Engineer: The target is D-ribose pyranase from Crateriforma conspicua, possibly just one domain of it: MDTSTCWKSVLSERLPLLGHRNWIVVADAAYPSQTSPGIQTLATGQTHEDVLSHVLQQIDQSPHVRPIVHLDKEIDLLDEAAAPGIDTLRRFLDTSLNAFPVSKRLHEDIIADLDAAGETFDILLLKTNMVLPYTTVFLQLDCGYWDEASEHALRSTMTAAT

The starting design is an 87-residue minibinder: GAEEFRRELKRFGKLFLAFLDERAEPDPDLARLSALAERIKEAHRRVVAIYKALPPEEKRQNSFRMRFFLNSYAHFKELLAEVEAAQ

Backbone model:
């Protein structure tokens, strides 16, 4: 059975069930298999670019969620001498992700947040064939029809009522 | 309106995913890729026309979807050029 078909089926079946506080992660080949009960890890057998593009299209077709992107801050320290292909990948990530909020954070801080979330919430982690370090794209799902501005307005109404 | 915009984005997305899947095959069907590409170009024209007709508030609420769409279409064009160059 082709692993690329399996992960696409899992993604399409699970995404309607995912929401605020869930994550989808597109991870390089060496990303650790975390043991938190909510984390489901699948091998895709495909490139980082293909998997990320597929995932982002599926999220975009899902009006109940929108992604908040976390990237490893360490990716900015890599150069072509140490990590051949990294310039091309960074350009792809910049173009693919600039429509969404992006936060660059230390790798270990993102992993800690993922472990904590995985204790009580579902996380789908898709490993790709990428062999460059610090290239994992962490997509934190947020409500697609309610944002910080809407929340602020609601909270301001509560304050005025008191 | 915004519902029509999201419907056309979904149509584009399905076509683009089909293009990505066929392109990733070991021996891609070039006729199928070409047919999908023509449908993707038509979907692009429809998405742009619908977005331009949205009221200003709906444009603001959907601007991130439009930006992602434009990025996706640019990526599609790069991939199409690679397919054509490999011939």
């Amino acid at each position: 059975m082709d692993t690329s078909t399996c992960w696409k089926s899992v993604l399409s079946e699970r995404l309607p069930l995912l929401g605020h506080r869930n994550w989808i992660v597109v991870a390089d080949a060496a990303y650790p298999s975390q043991t938190s009960p909510g984390i489901q890890t699948l091998a895709t057998g495909q490139t980082h670019e293909d998997v990320l593009s597929h995932v982002l299209q599926q999220i975009d077709q899902s009006p109940h969620v929108r992604p908040i992107v976390h990237l490893d801050k360490e990716i900015d320290l890599l150069d072509e001498a140490a990590a051949p292909g990294i310039d091309t990948l960074r350009r792809f990530l910049d173009t693919s992700l600039n429509a969404f909020p992006v936060s660059k954070r230390l790798h270990e801080d993102i992993i800690a947040d993922l472990d904590a979330a995985g204790e009580t919430f579902d996380i789908l982690l898709l490993k790709t064939n990428m062999v460059l370090p610090y290239t994992t794209v962490f997509l934190q799902l947020d409500c697609g029809y309610w944002d910080e501005a809407s929340e602020h307005a609601l909270r301001s109404t509560m304050t005025a009522a008191t | 309106g915004a519902e029509e915009f999201r419907r056309e984005l979904k149509r584009f997305g399905k076509l683009f995913l089909a293009f990505l899947d066929e392109r990733a095959e070991p021996d891609p069907d070039l006729a199928r890729l070409s047919a999908l590409a023509e449908r993707i170009k038509e979907a692009h024209r429809r998405v742009v026309a619908i977005y331009k007709a949205l009221p200003p508030e709906e444009k603001r609420q959907n601007s991130f979807r439009m930006r992602f769409f434009l990025n996706s279409y640019a990526h599609f064009k790069e991939l199409l050029a690679e397919v054509e160059a490999a011939q």

How does it sit?

Analyst: Every structure and binding effect here is computed, not measured. The binder uses two helices. On helix 1, Lys10, Phe16 and Leu17 lie along the target's His54, Gln57 and Gln61, while Asp21 and Arg23 form salt bridges with target Lys8 and Asp50.

On helix 3, Phe68 nestles among target Leu56, Gln57, Asp60 and Phe100. Phe64 meets target Arg66, Arg67 lies along target Asn98 and Ala99, and His75 touches target Phe92. Asn71 hydrogen-bonds to the target's Thr95 backbone and Asn98, and Ser72 to its Gln57.

Engineer: Should changing the binder with p.Phe12Asn and p.Leu17Ile keep, gain or lose binding?

Analyst: A large loss is predicted. Phe12 only grazes target Gln57, and Asn12 makes no lasting contact. Ile17 meets target His54 and Gln57 as leucine does. Those contacts explain little, though the Phe12 ring may support the binder's own fold.

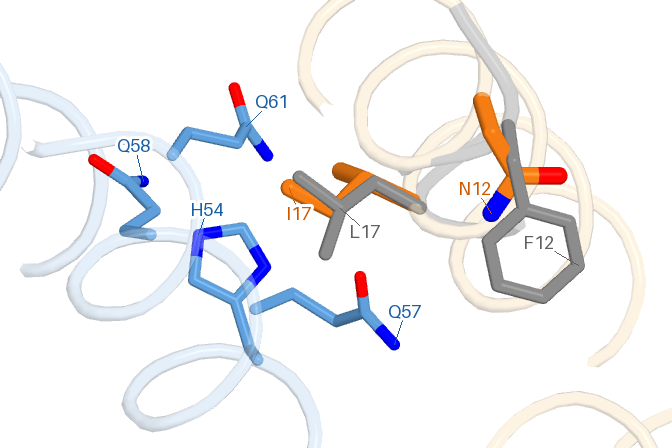
Binder p.Leu17Ile and p.Phe12Asn near target His54, Gln57, Gln58 and Gln61, with old side chains gray, new ones orange and target residues blue. Throughout, dashed lines are the polar contacts of just the one model drawn; a bond that most other predictions lack is treated as absent in the text.

Engineer: Is p.Phe64Tyr with p.Arg65His bad news?

Analyst: Yes, very bad in the prediction, which finds no reliable placement for the binder. Beforehand, Phe64 rests against target Arg66, and Arg65 skims target Asp60, Pro63 and Gly144. The added hydroxyl or the lost positive charge could be responsible.

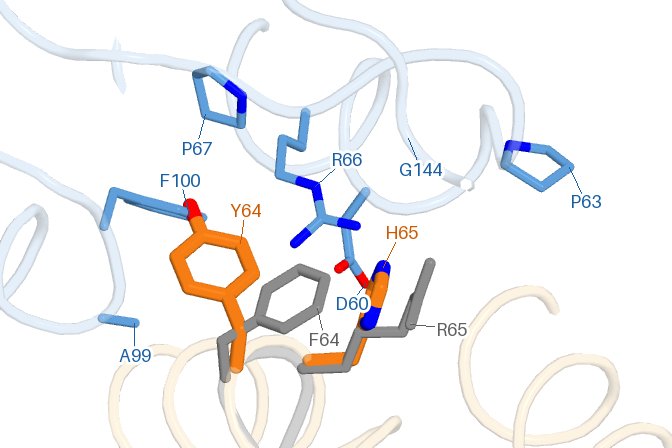
Binder p.Phe64Tyr and p.Arg65His overlaid on the earlier pose, near target Asp60, Pro63, Arg66 and Gly144.

Engineer: True or false: p.Lys10Ala with p.Leu17Ile costs binding.

Analyst: False; predicted binding improves, and this becomes the working design. Ala10 gives up most of lysine's contact with target Gln61, while Ile17 adds target Gln58 to His54 and Gln57. Either could help. Since Ile17 is acceptable here, the first step's loss probably comes from replacing Phe12.

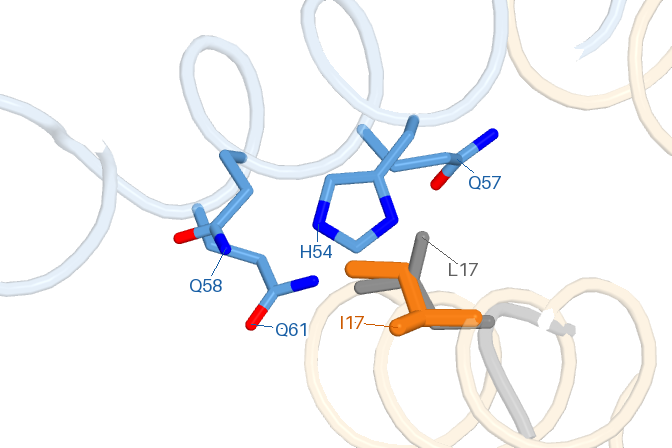
Binder p.Leu17Ile beside target His54, Gln57, Gln58 and Gln61.

Engineer: What is expected from p.Phe12Ser with p.Leu20Lys?

Analyst: Much weaker predicted binding, with no trustworthy pose. Phe12, at the fringe of target Gln57, again becomes small and polar. Leu20, which lies against target Ser53, becomes charged. Either could disturb the hydrophobic packing of helix 1.

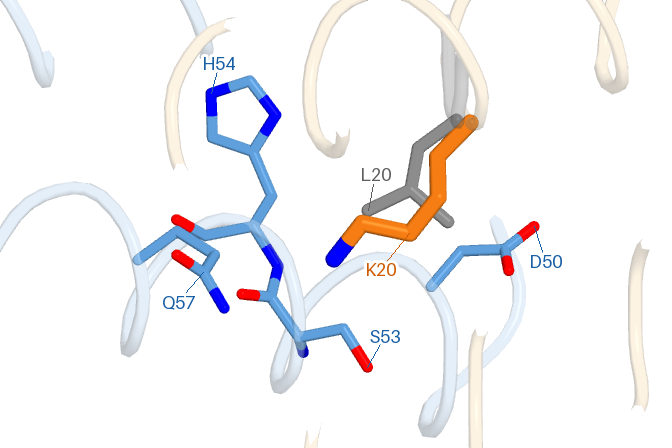
Binder p.Leu20Lys superimposed on the earlier pose, near target Asp50, Ser53, His54 and Gln57.

Engineer: Does p.Lys14Asn do harm?

Analyst: Yes, predicted binding falls, so it is set aside. Asn14 turns a glancing contact with target Gln61 into a hydrogen bond, and other contacts appear, including a salt bridge from binder Arg60 to target Asp147. But binder Ile17, Arg67 and Asn71 lose their packing against target Gln58, Asn98 and Thr95, respectively, which may outweigh those gains.

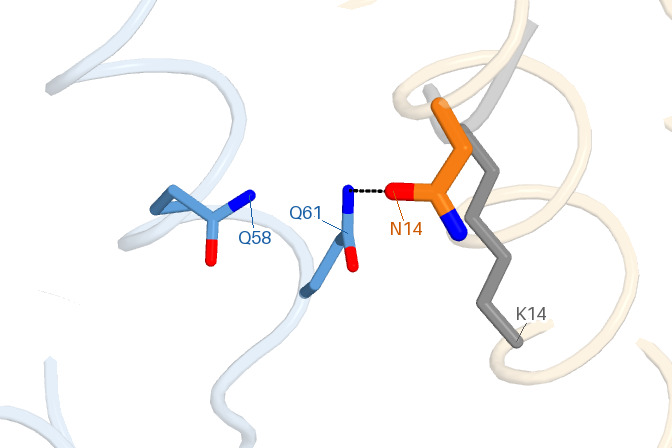
Binder p.Lys14Asn beside target Gln58 and Gln61.

Engineer: True or false: p.Arg23Tyr with p.Phe68Ile weakens binding.

Analyst: True, and severely in the model, which cannot place the binder with confidence. Tyrosine lacks the charge for Arg23's salt bridge to target Asp50. Isoleucine probably cannot span target Leu56, Gln57, Asp60 and Phe100 as the Phe68 ring does. The two effects cannot be separated.

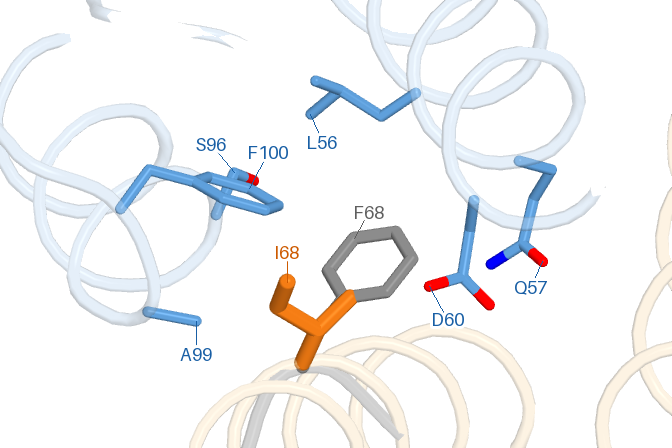
Binder p.Phe68Ile overlaid on the earlier pose, among target Leu56, Gln57, Asp60 and Phe100.

Engineer: Does p.Ala74Glu keep, gain or lose binding?

Analyst: It is likely to lose binding. Neither side chain has a steady hold on the target, and the only difference in contacts is a new hydrogen bond from binder Asp21 to target His54. That leaves the loss unexplained.

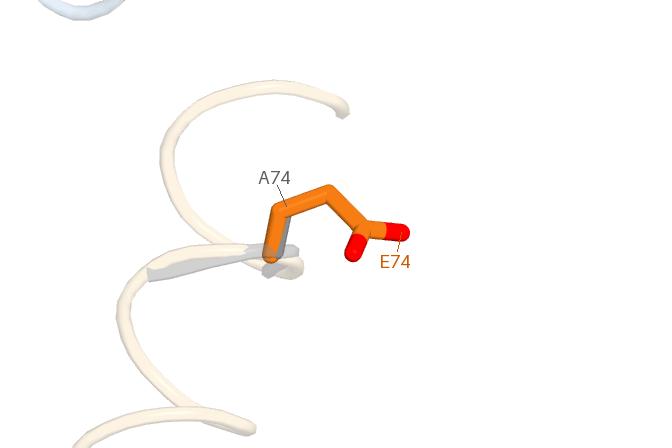
Binder p.Ala74Glu, with no target residue close enough to draw.

Engineer: Is p.Ile17Val with p.Arg67His bad news?

Analyst: Yes, the predicted loss is large and the pose becomes uncertain. Ile17 covers target His54, Gln57 and Gln58. Arg67 lies along target Asn98 and Ala99, hydrogen-bonding to the Asn98 backbone. Both replacements are shorter, so either may fail to reach.

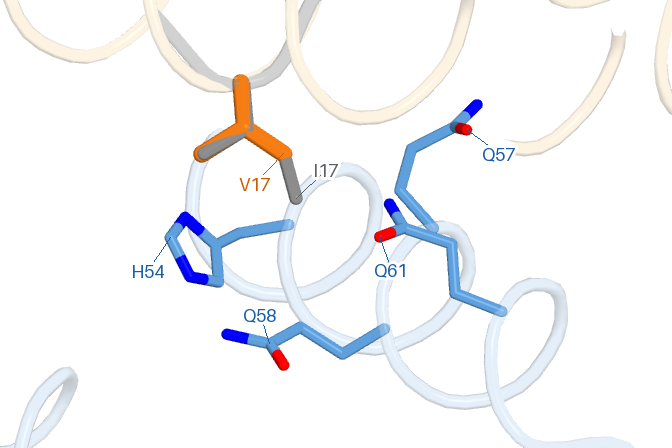
Binder p.Ile17Val laid over the earlier pose, near target His54, Gln57, Gln58 and Gln61.

Engineer: True or false: p.Lys14Asn with p.His75Tyr gives up binding.

Analyst: False; a gain is predicted, and both changes enter the working design. Asn14 again hydrogen-bonds to target Gln61, and binder Ala10 settles against that residue. Tyr75 keeps histidine's contact with target Phe92, reaches target Glu49 and hydrogen-bonds to target Asp50. Since Asn14 alone is unfavorable, the larger ring at 75 appears to make the difference.

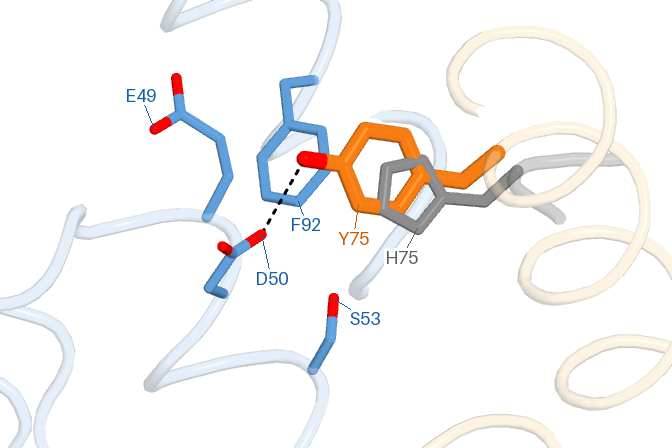
Binder p.His75Tyr among target Glu49, Asp50, Ser53 and Phe92.

Engineer: Which way does p.Leu9Lys go?

Analyst: Toward stronger predicted binding, so it joins the working design. Leucine only brushes target Asp60, whereas lysine forms a salt bridge with it. Giving that carboxylate a positive partner is the likely benefit. Binder Phe64 also gains contact with target Phe100.

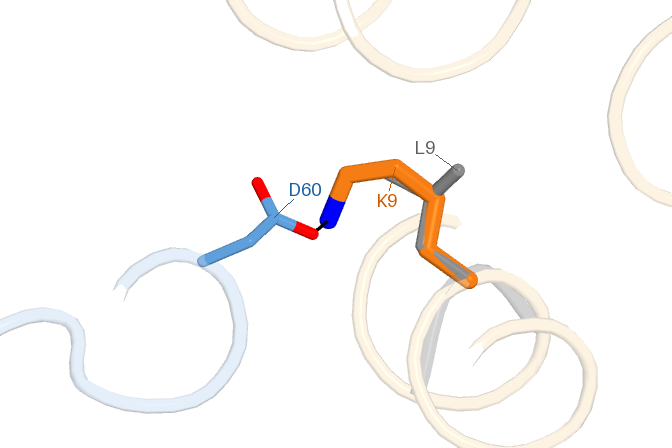
Binder p.Leu9Lys beside target Asp60.

Engineer: Is p.Ala24Gln a setback?

Analyst: No, it is neither good nor bad in the prediction, and Ala24 stays. Alanine hardly reaches target Asp50, while glutamine hydrogen-bonds to target Gln46. A bond at the rim may gain little over bonding to water.

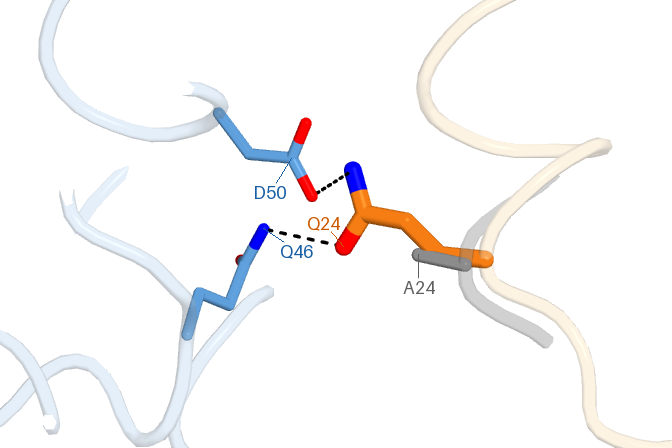
Binder p.Ala24Gln near target Gln46 and Asp50.

Engineer: True or false: p.Arg65Leu with p.Phe68Val costs binding.

Analyst: True; the predicted cost is large. Val68 keeps target Phe100 but loses Leu56, Gln57 and Asp60. Leu65 still skims target Asp60 but no longer Gly144. Binder Phe64 shifts from target Arg66 to Ala99, and binder Tyr75 picks up target Asp50 and Ser53. Losing the Phe68 ring looks the likeliest cause, though this step doesn't isolate it.

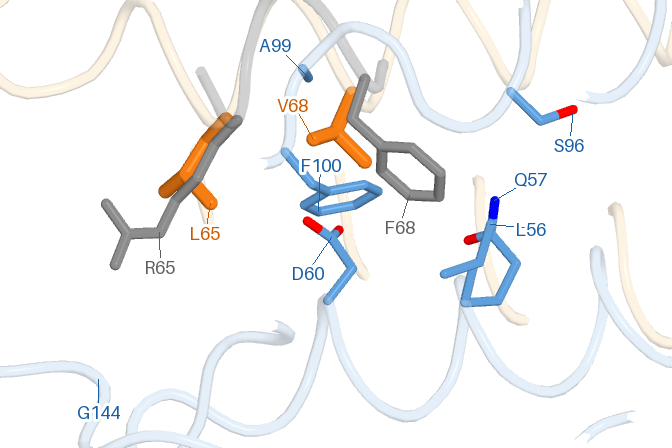
Binder p.Phe68Val and p.Arg65Leu near target Leu56, Gln57, Asp60, Phe100 and Gly144.

Engineer: How should p.Arg65Glu with p.Tyr75Trp fare?

Analyst: Far worse by prediction, with no dependable binding arrangement. Arg65 sits at the edge of target Asp60 and Gly144, where glutamate could be repelled by the aspartate. Tyr75 now touches only target Phe92, and tryptophan may be too bulky there. Either could be the cause.

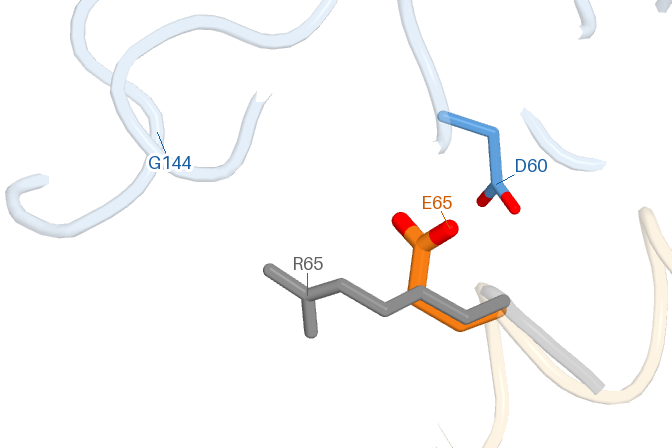
Binder p.Arg65Glu superimposed on the earlier pose, near target Asp60 and Gly144.

Engineer: Does p.Tyr75Phe hurt?

Analyst: No, predicted binding is about the same, and Tyr75 stays. Both rings rest against target Phe92. That suggests the six-membered ring matters more than the hydroxyl, whose bond to target Asp50 comes and goes between models.

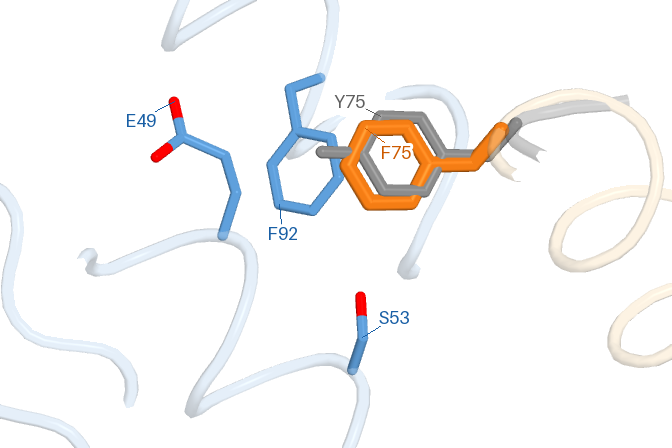
Binder p.Tyr75Phe near target Glu49, Ser53 and Phe92.

Engineer: True or false: p.Lys9Asn with p.Phe16Tyr loses binding.

Analyst: True, the prediction is weaker. Asn9 reduces the salt bridge with target Asp60 to a hydrogen bond, although binder Arg65 takes up a salt bridge there. Tyr16 retains the contact with target Gln57, but binder Phe64 loses target Arg66 and Phe100. The missing charge at 9 may contribute, as may the new hydroxyl.

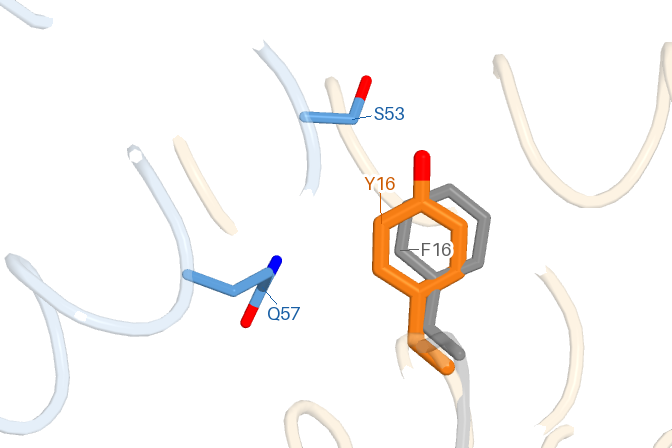
Binder p.Phe16Tyr beside target Ser53 and Gln57.

Engineer: Does p.Lys9Leu with p.Phe16Leu keep, gain or lose binding?

Analyst: It is likely to lose a great deal. Leu9 undoes the favorable salt bridge with target Asp60, and binder Phe64 again leaves target Arg66 and Phe100. Leu16 still touches target Gln57, but its smaller surface may add to the loss.

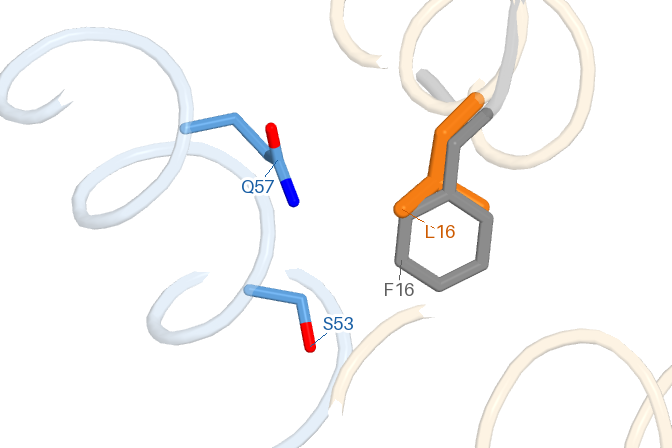
Binder p.Phe16Leu beside target Ser53 and Gln57.

Engineer: Is p.Ile17Leu bad news?

Analyst: No, it is predicted to make little difference, and Ile17 stays. Both side chains now cover target His54 and Gln57. This hints that the earlier paired gain owes more to Ala10, although the surrounding sequence has since changed.

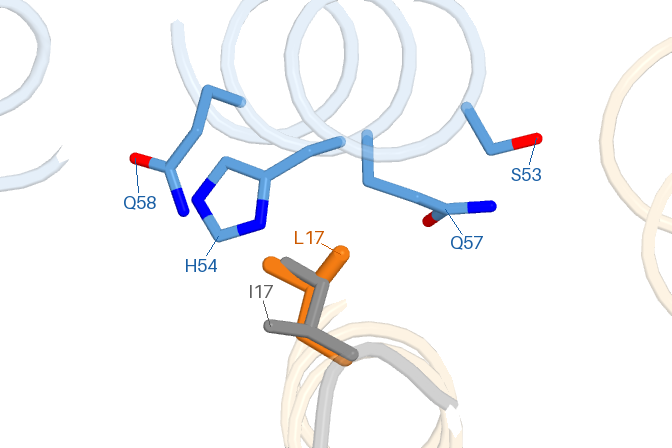
Binder p.Ile17Leu near target Ser53, His54, Gln57 and Gln58.

Engineer: True or false: p.Asn71Asp sacrifices binding.

Analyst: False; predicted binding is roughly retained, and Asn71 stays. Aspartate keeps the hydrogen bond to target Asn98 but loses the packing and backbone bond with target Thr95, probably because it lacks asparagine's donor group. Binder Phe64 also loses target Phe100. These contacts seem dispensable here.

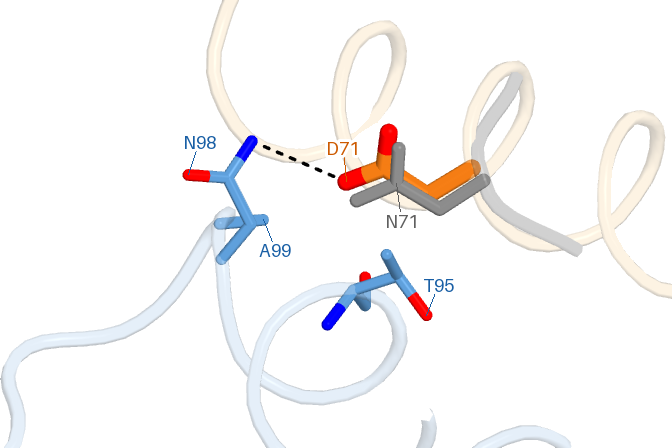
Binder p.Asn71Asp near target Thr95, Asn98 and Ala99.

Engineer: Which design comes out best overall?

Analyst: The working design with p.Leu9Lys, p.Lys10Ala, p.Lys14Asn, p.Leu17Ile and p.His75Tyr. It is predicted to bind far better than the start, with a confidently modelled interface. Its sequence is: GAEEFRREKARFGNLFIAFLDERAEPDPDLARLSALAERIKEAHRRVVAIYKALPPEEKRQNSFRMRFFLNSYAYFKELLAEVEAAQ

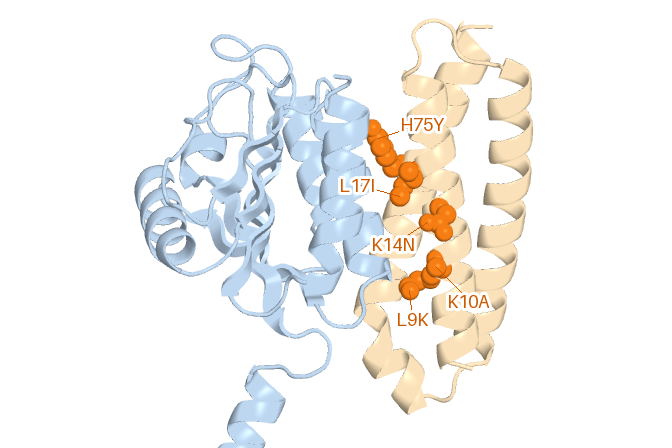
The final complex, with the target pale blue, the binder pale orange and side chains that differ from the start as orange spheres.

Engineer: What does this target want from a binder?

Analyst: The predictions favor nonpolar side chains across the middle of the site. Binder Phe68 spans target Leu56, Gln57, Asp60 and Phe100, with Phe64 nearby against target Arg66 and Phe100. Binder Phe16 and either isoleucine or leucine at 17 cover target Gln57, with 17 also reaching His54. Tyrosine or phenylalanine at 75 suits target Phe92.

Around that center, they favor complementary charge, most clearly binder Lys9 opposite target Asp60. The best design also keeps Arg23 against target Asp50, Asp21 against target Lys8, and Arg67 bonded to the target's Asn98 backbone. Its Ala10 and Asn14 meet target Gln61, though Asn14 is favored only in company with Tyr75. Position 71 accepts asparagine or aspartate.

The predictions argue against glutamate at binder position 74 and, with less certainty because the changes come in pairs, against small polar residues at 12, smaller side chains at 16 or 68, and replacing Arg65. An extra hydrogen bond alone, as at 14 or 24, brings no predicted gain.